Minibinder edits against a GreA/GreB C-terminal domain-containing protein

The target was the transcription elongation factor GreA/GreB C-terminal domain-containing protein.

Target sequence: MDNLKKSVVSAVIVEIELMISTAEKERQKAIEESQYHKGAMESCYDTFKEEAQYLMAAQDLRIRDLSGTVSALKVLLSKPIIQKERIEPSALVEIEDADNGTRSTYLILSEGGGISCSIDGRSVFTISVTSPLARVLIGLRSGGDVELNVGTTKKYFTVVSVS

Starting binder sequence: GLSETEAEILRDIFYESNARYISKAKEFIKGASKKQKKLIVKAIKKILKDEPEFEEEIEKLLN

Modelled complex:
């Protein structure tokens, strides 16, 4: 695995761990708010306690998802990466907009799309394998042509690099 | 600094991530009572309060 890919994966892990920390703080806040309103139980028929329980459950669902993604990325980071020519899950892909030459960099994951990080002034975004962009990228190689529907128009990109 | 094309691509990526969370919540509440579904919907709305475009998708959890 080249140093850039390892740096990107490490930075994504850091961003997800911050998201988990935030979700854990909101979960704890829900517990504390439930306990603070304990004296209002007669007028609310345990409404505050029950709402807090479901808020905690929704945060737990989010924390479990994010934790699973962190675990998968840590495994990826711990193993030697065999260089592949075709784009597949875990690939770090750079594409270039055919119209204006703008380059964009994506890390393709089985789960965990929509996370951003910055490495050496370069923005990197994660995309899931089910996203429209990932679906057209999977299987391509450097030099491959990409056609993507963006809003009501078609845009064209070229794959610059795969790692 | 993002172009409109880049912004639309990122918006789609972000939308997909939240849609997956909502889909997992749907599996989590499978078989829940109508009251329990309302409570989960309220909770998820609070978590995604800055994402108003998902309100319709979250409300579908009541079905």
């Amino acid at each position: 695995m080249d140093n850039l890919k390892k740096s990107v994966v490490s930075a994504v892990i850091v961003e997800i761990e911050l998201m988990i920390s935030t979700a854990e703080k909101e979960r704890q806040k829900a517990i504390e708010e439930s306990q603070y309103h304990k004296g209002a139980m007669e007028s609310c028929y345990d409404t505050f306690k029950e709402e807090a329980q479901y808020l905690m459950a929704a945060q737990d669902l989010r924390i479990r998802d994010l934790s699973g993604t962190v675990s998968a990325l840590k495994v990826l980071l711990s193993k030697p990466i065999i260089q592949k020519e075709r784009i597949e899950p875990s690939a770090l892909v750079e594409i270039e907009d055919a119209d204006n030459g703008t380059r964009s960099t994506y890390l393709i994951l089985s789960e965990g799309g929509g996370i951003s990080c910055s490495i050496d002034g370069r923005s990197v975004f994660t995309i899931s394998v089910t996203s429209p962009l990932a679906r057209v990228l999977i299987g391509l190689r450097s030099g491959g042509d990409v056609e993507l529907n963006v809003g009501t128009t078609k845009k064209y990109f070229t794959v610059v690099s795969v790692s | 600094g993002l172009s409109e094309t880049e912004a639309e691509i990122l918006r789609d990526i972000f939308y997909e991530s939240n849609a997956r969370y909502i889909s997992k919540a749907k599996e989590f509440i499978k078989g829940a009572s109508k009251k329990q579904k309302k409570l989960i919907v309220k909770a998820i709305k609070k978590i995604l309060k800055d994402e108003p475009e998902f309100e319709e998708e979250i409300e579908k959890l009541l079905n």

Every structure here was a computed model of binder and target together, and every binding outcome was predicted from those models rather than measured.

The first mutant changed binder tyrosine 21 to phenylalanine, an edit I'd call about neutral for predicted binding. In the binder's first helix, Tyr21 had rested against target Arg62 and hydrogen bonded to the backbone of target Ala58. Phenylalanine, which lacks the hydroxyl, kept only the Arg62 contact, while binder Ile47 lost its own contact with that arginine. The hydrogen bond therefore seemed to add little. The starting design remained the current lead.

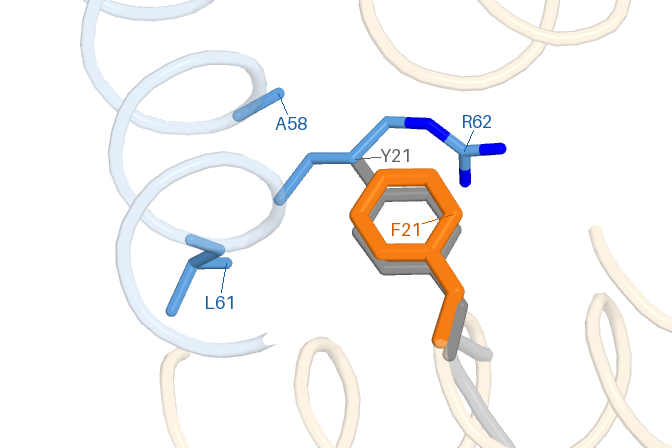
Binder tyrosine 21 to phenylalanine, with the old side chain in gray, the new one in orange, and target Ala58, Leu61 and Arg62 in blue. Dashes in these pictures mark polar contacts in a single prediction; the text counts only contacts that most of the models share.

According to the structural model, changing binder leucine 39 to phenylalanine and leucine 48 to tyrosine decreased binding. Leu39, in the second helix, had sat against target Glu50, Glu51 and Tyr54, whereas Leu48 only grazed target Arg62. The mutant could not be placed reliably on the target, so its contacts were unknown. A rigid ring may have fitted poorly at position 39, though either edit could have been responsible. Neither was kept.

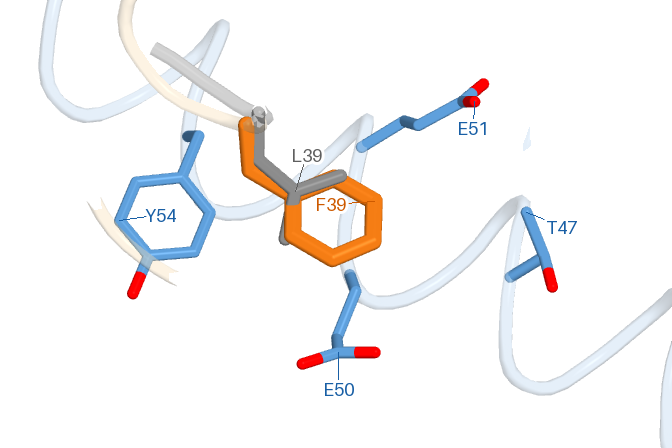
Binder leucine 39 to phenylalanine, beside target Thr47, Glu50, Glu51 and Tyr54.

What changing binder leucine 39 to tyrosine did to predicted binding was weaken it. No dependable complex emerged to show what replaced leucine's contacts with target Glu50, Glu51 and Tyr54. Because this edit came alone, it suggested more directly that the site suited a compact aliphatic side chain better than a large ring with a polar tip. Leu39 stayed.

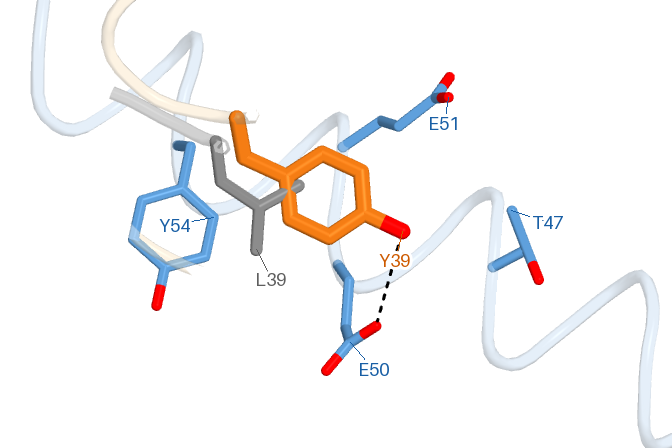
Binder leucine 39 to tyrosine, beside target Thr47, Glu50, Glu51 and Tyr54.

With phenylalanine 28 to isoleucine and leucine 39 to tyrosine installed, the binder was predicted to be inferior to the current lead. Phe28, in the first helix, had covered target Ala57 and Leu61, a nonpolar patch that the shorter isoleucine might reach less well. The mutant's position on the target was uncertain, however, and Tyr39 had already been unfavorable alone, so the effect of Ile28 could not be separated. Both edits were dropped.

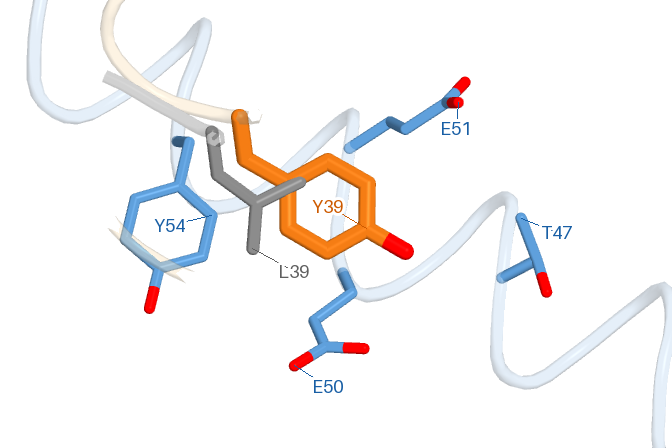
The leucine 39 to tyrosine edit of this binder double mutant, with target Thr47, Glu50, Glu51 and Tyr54.

Binding was computed for binder leucine 39 to lysine with isoleucine 47 to tryptophan, a pair that hurt it badly. Both original residues supplied nonpolar surface from the second helix, with Ile47 nestled among target Leu55, Ala58, Gln59 and Arg62. The mutant had no trustworthy bound arrangement. Added charge at one site and bulk at the other plausibly disturbed the fit of that helix, and the current lead was unchanged.

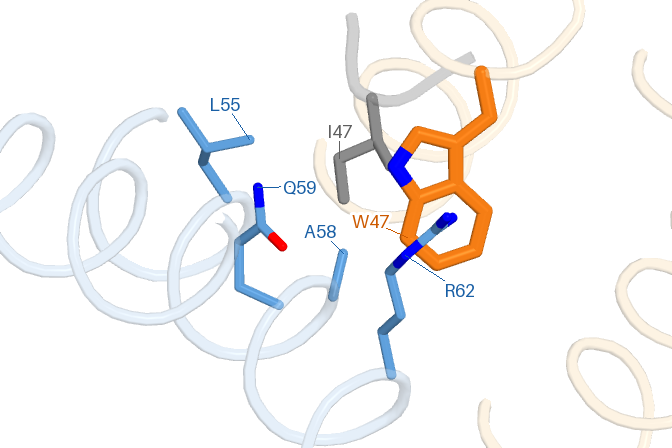
Binder isoleucine 47 to tryptophan, overlaid on the earlier design's pose, with target Leu55, Ala58, Gln59 and Arg62.

After a swap of lysine 24 to isoleucine, the binder ended up weaker in the prediction. Lys24, in the first helix, had lain against target Asp65 and formed a salt bridge with it. The new contacts could not be established, but isoleucine cannot pair with a carboxylate, so the loss of that charge pairing was a likely cause. Lysine was retained.

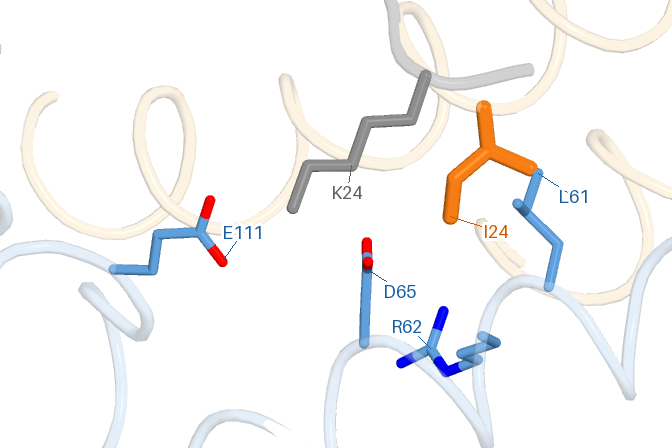
Binder lysine 24 to isoleucine, overlaid on the earlier design's pose, with target Leu61, Arg62, Asp65 and Glu111.

I'd call the next mutant, binder isoleucine 47 to asparagine, a heavy loser for predicted binding. Isoleucine had touched target Leu55, Ala58, Gln59 and Arg62, and the model gave no firm placement for the mutant. Asparagine is short and polar, so it may have given up that packing without reaching a partner for its amide. The edit was discarded.

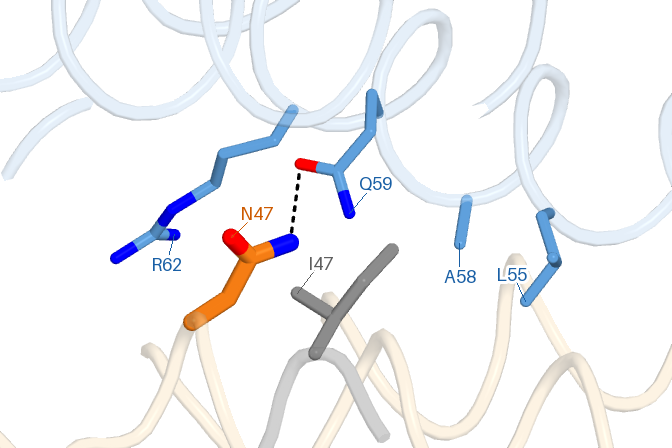
Binder isoleucine 47 to asparagine, among target Leu55, Ala58, Gln59 and Arg62.

According to the model, binder glutamate 16 to histidine together with alanine 25 to arginine sharply decreased binding. In the first helix, Glu16 had hydrogen bonded to target Thr130 and touched Ser131, while Ala25 just brushed target Leu61. How the mutant would sit was unresolved. Histidine may have broken the hydrogen bond, or a long, charged arginine may have been unwelcome beside the leucine. Neither edit was carried forward.

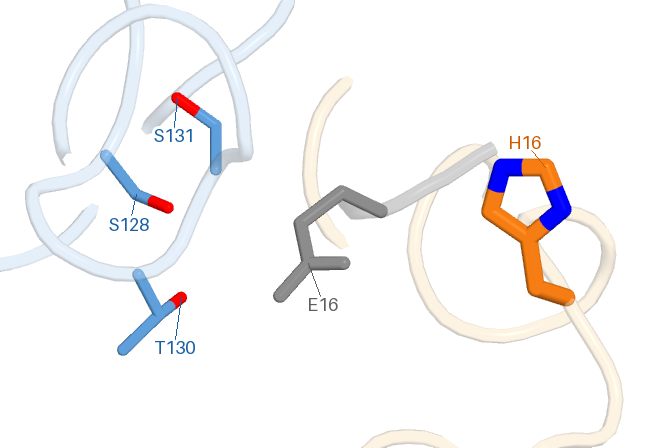
Binder glutamate 16 to histidine, overlaid on the earlier design's pose, with target Ser128, Thr130 and Ser131.

What binder arginine 20 to tryptophan and lysine 35 to histidine did to modelled binding was weaken it greatly. Arg20, in the first helix, had made marginal contact with target Glu111, and Lys35, in the second, had formed a salt bridge with target Glu50. There was no credible complex to inspect. Both edits removed positive charge near acidic target residues, which may have accounted for the loss, and both were rejected.

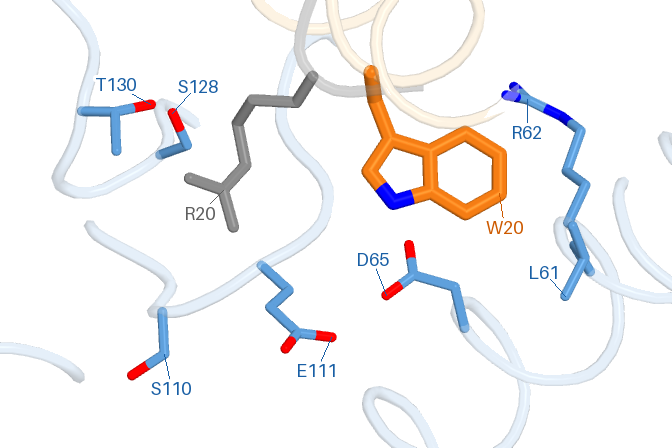
Binder arginine 20 to tryptophan, with nearby target residues including Asp65, Ser110 and Glu111.

With glutamine 36 to lysine installed, the binder proved inferior in the prediction. Gln36, in the second helix, had both leaned on target Tyr54 and hydrogen bonded to it. The lysine's contacts were uncertain. An amide can donate and accept hydrogen bonds, whereas lysine's charged tip only donates, so it may have been a poorer partner for the tyrosine. Gln36 stayed.

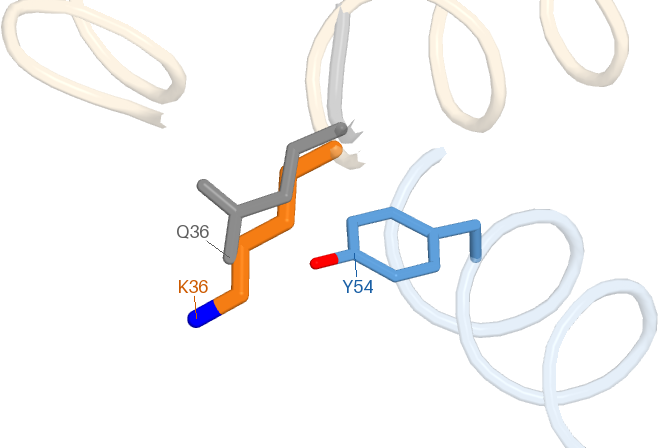
Binder glutamine 36 to lysine, next to target Tyr54.

Binding was modelled for binder alanine 25 to glycine, which hurt it severely. Ala25 had hardly reached target Leu61, and the mutant found no well-defined position, so contacts did not explain a loss this large. Glycine makes the backbone more flexible and may have destabilized the first helix. The edit was not kept.

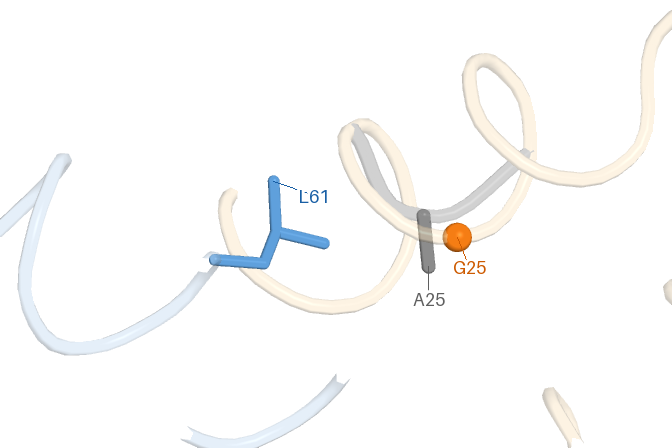
Binder alanine 25 to glycine, overlaid on the earlier design's pose, next to target Leu61.

Swapping threonine 5 to lysine and glutamate 8 to alanine left the binder with weaker predicted binding. Near the start of the first helix, Thr5 had contacted target Val150 and Lys155, and Glu8 had touched Val150 and hydrogen bonded to the backbone of target Gly151. The mutant's bound geometry was unreliable. Alanine could not make that side-chain bond, and the new lysine might have been repelled by target Lys155, but the two effects were not separated. Both edits were dropped.

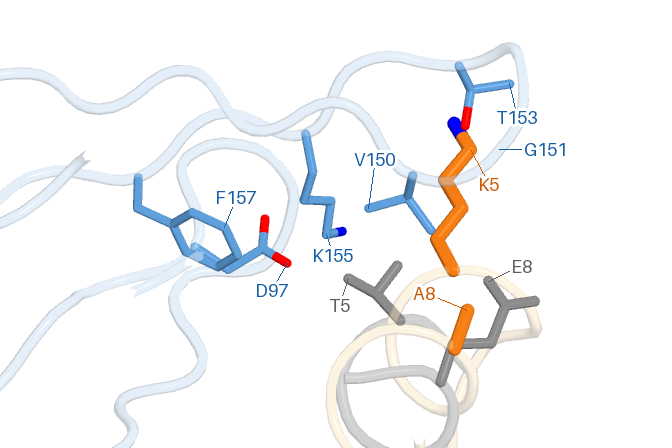
Binder threonine 5 to lysine and glutamate 8 to alanine, with target residues including Val150, Gly151, Lys155 and Phe157.

I'd call binder lysine 46 to isoleucine a loser for computed binding. Lys46, in the second helix, had lain against target Leu55, and no convincing placement showed what isoleucine did there. A nonpolar residue might seem a natural partner for leucine, so the old contact did not explain the result. Lysine's reach or charge may have mattered. The starting design was still the current lead.

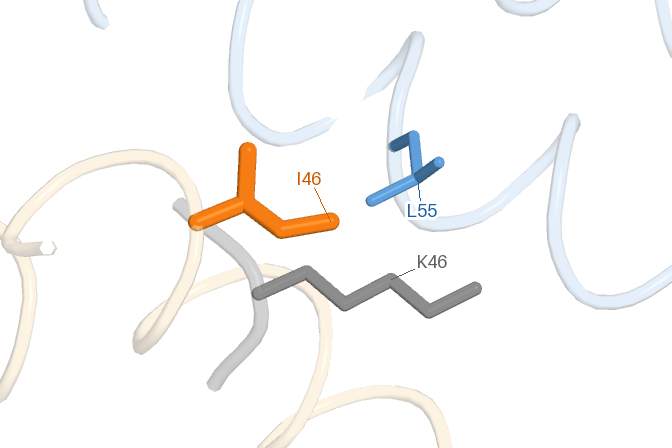
Binder lysine 46 to isoleucine, next to target Leu55.

According to the structural model, binder isoleucine 13 to alanine with alanine 25 to phenylalanine increased binding. In the first helix, Ile13 had contacted target Tyr106 and Ile127, and the smaller alanine kept only Ile127. Where Ala25 had scarcely met target Leu61, the new ring lay against both Ala58 and Leu61.

Elsewhere, binder Leu2, Thr5 and Glu6 gained packing against target Phe125, Phe157 and Ser104, respectively. Binder Ile9 lost contact with target Leu148, and binder Ser17 lost its hydrogen bond to the backbone of target Gly113. The ring plausibly covered unused nonpolar surface while alanine let the helix settle differently, but neither edit was tested alone. This mutant became the current lead.

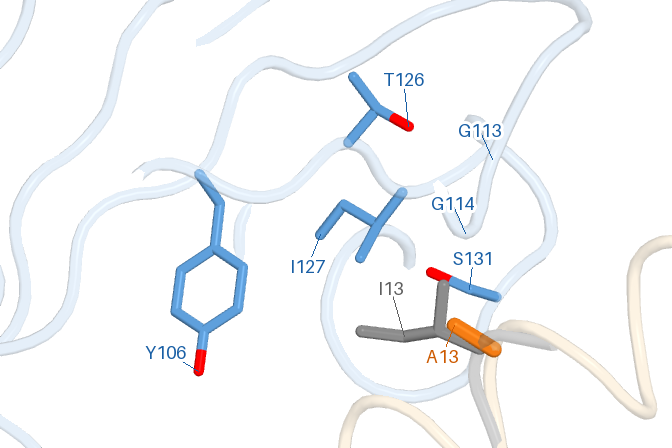
Binder isoleucine 13 to alanine, with target residues including Tyr106, Gly113 and Ile127.

What binder leucine 39 to lysine did to the predicted binding of this new lead was weaken it. Lysine preserved the contacts with target Glu50, Glu51 and Tyr54 and even added a salt bridge to Glu50, so the contacts alone did not account for the decline. The cost of partly removing a charge from water may have outweighed the pairing. Together with the aromatic mutants, this pointed to a preference for a medium-sized aliphatic residue, and Leu39 stayed.

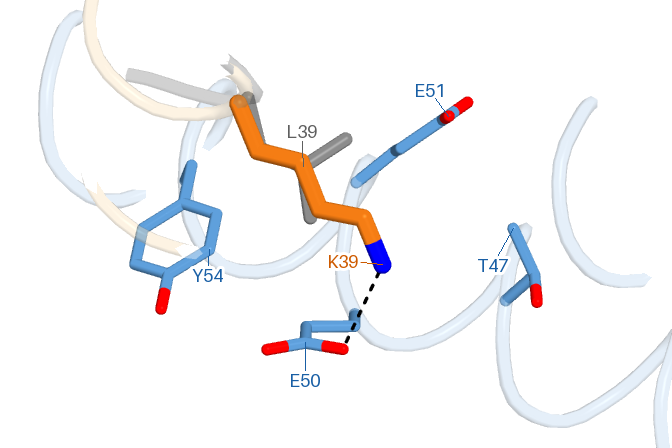
Binder leucine 39 to lysine, beside target Thr47, Glu50, Glu51 and Tyr54.

With serine 17 to glutamate and isoleucine 40 to tyrosine installed, the binder was predicted to be superior to the current lead. Ser17, in the first helix, had only skimmed target Gly113. The longer glutamate touched target Gly112 and hydrogen bonded to the loop backbone at Gly112 and Gly113, although it also came near the like charge of target Asp65. In the second helix, Tyr40 rested on target Tyr54, as isoleucine had.

Binder Leu10 gained contact with target Gly114, binder Arg20 exchanged a hydrogen bond to the target Ser110 backbone for a salt bridge with Asp65, and binder Leu39 lost contact with target Glu51. Backbone NH groups are good partners for a carboxylate, and Arg20 may have eased the repulsion, but the gain could only be assigned to the pair of edits. Both were carried into the current lead.

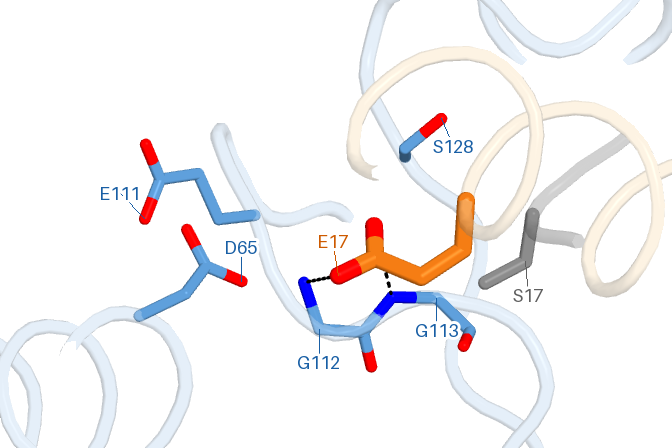
Binder serine 17 to glutamate, with target Asp65, Glu111, Gly112, Gly113 and Ser128.

Binding was computed for binder lysine 24 to tyrosine with alanine 43 to methionine, which together hurt it greatly. In the current lead, Lys24 formed salt bridges with target Asp65 and Glu111, and Ala43, in the second helix, sat against target Tyr54 and Leu55. The mutant could not be positioned with any certainty. Tyrosine removed the positive charge, as isoleucine had earlier, and methionine may have crowded a closely fitting spot. Neither edit was kept.

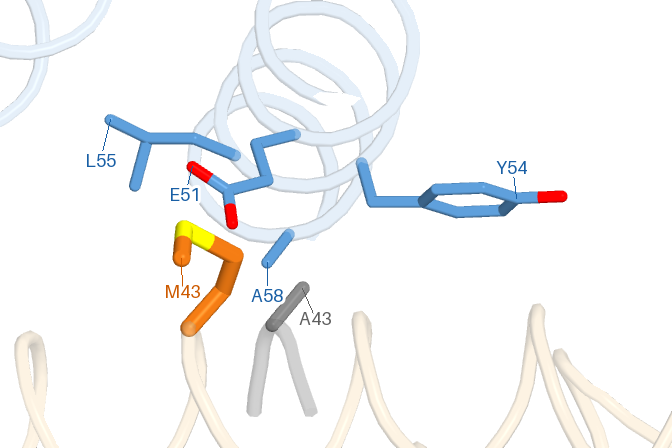
Binder alanine 43 to methionine, with target Glu51, Tyr54, Leu55 and Ala58.

After a swap of isoleucine 47 to glutamine, the binder ended up stronger in the prediction. Isoleucine had contacted target Leu55, Ala58, Gln59 and Arg62. Glutamine stayed against only Ala58 and Gln59, but hydrogen bonded to Gln59 and to the Ala58 backbone. Binder Glu17 gained packing with target Gly113, as did binder Tyr21 and Lys24 with target Asp65, while Lys24 lost its salt bridge to target Glu111.

Glutamine is one methylene longer than asparagine, which may have let its amide reach partners that the shorter residue could not, although asparagine had been tried in the starting design rather than this one. The edit was kept.

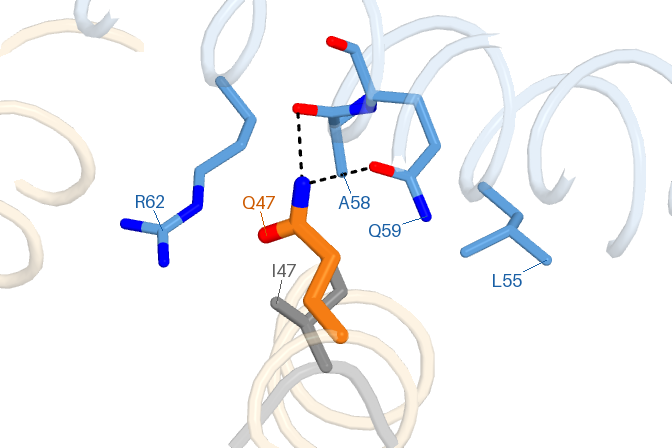
Binder isoleucine 47 to glutamine, among target Leu55, Ala58, Gln59 and Arg62.

That mutant was the best design overall, combining isoleucine 13 to alanine, serine 17 to glutamate, alanine 25 to phenylalanine, isoleucine 40 to tyrosine and isoleucine 47 to glutamine. It was predicted to bind far better than the starting design, and its interface was modelled with confidence.

Final binder sequence: GLSETEAEILRDAFYEENARYISKFKEFIKGASKKQKKLYVKAIKKQLKDEPEFEEEIEKLLN

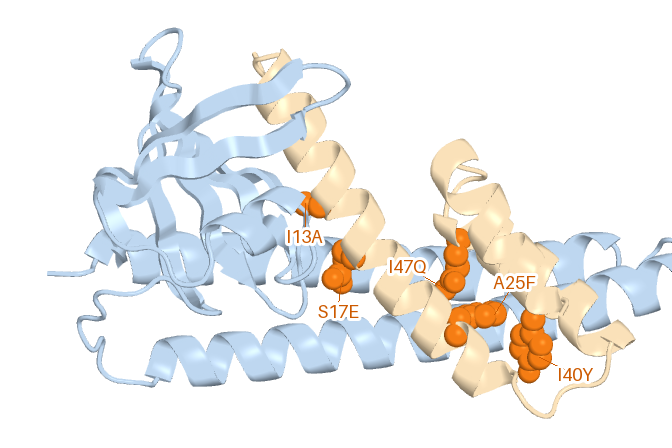
The whole final complex, with the target in pale blue, the binder in pale orange and the side chains that differ from the start as orange spheres.

Along the binder's first helix, the predictions favored nonpolar Leu2, Ile9 and Leu10, with Thr5, over the target surface formed by Tyr106, Phe125, Leu148, Val150 and Phe157. Binder Glu16 and Glu17 supplied hydrogen bond acceptors for the target loops at Thr130 and Gly112, and binder Arg20 and Lys24 supplied positive charge for target Asp65. Aromatic rings at binder positions 21, 25 and 28 covered the area around target Leu61, with the hydroxyl at 21 apparently dispensable in the starting design. Small Ala13 was supported only in combination with Phe25, and Glu17 only with Tyr40.

Along the second helix, the predictions favored surrounding target Tyr54 with an amide at binder position 36, leucine at 39, tyrosine at 40 and a small residue at 43. They also favored lysine at 46, which in the final model touched target Leu55 and paired with target Glu33, and glutamine at 47 to reach target Ala58 and Gln59. Single edits argued against glycine at binder position 25, tyrosine or lysine at 39, lysine at 36, asparagine at 47 and isoleucine at 24 or 46. Bulkier residues at 20, 43 and 47 were also disfavored, though each was tried only alongside another edit.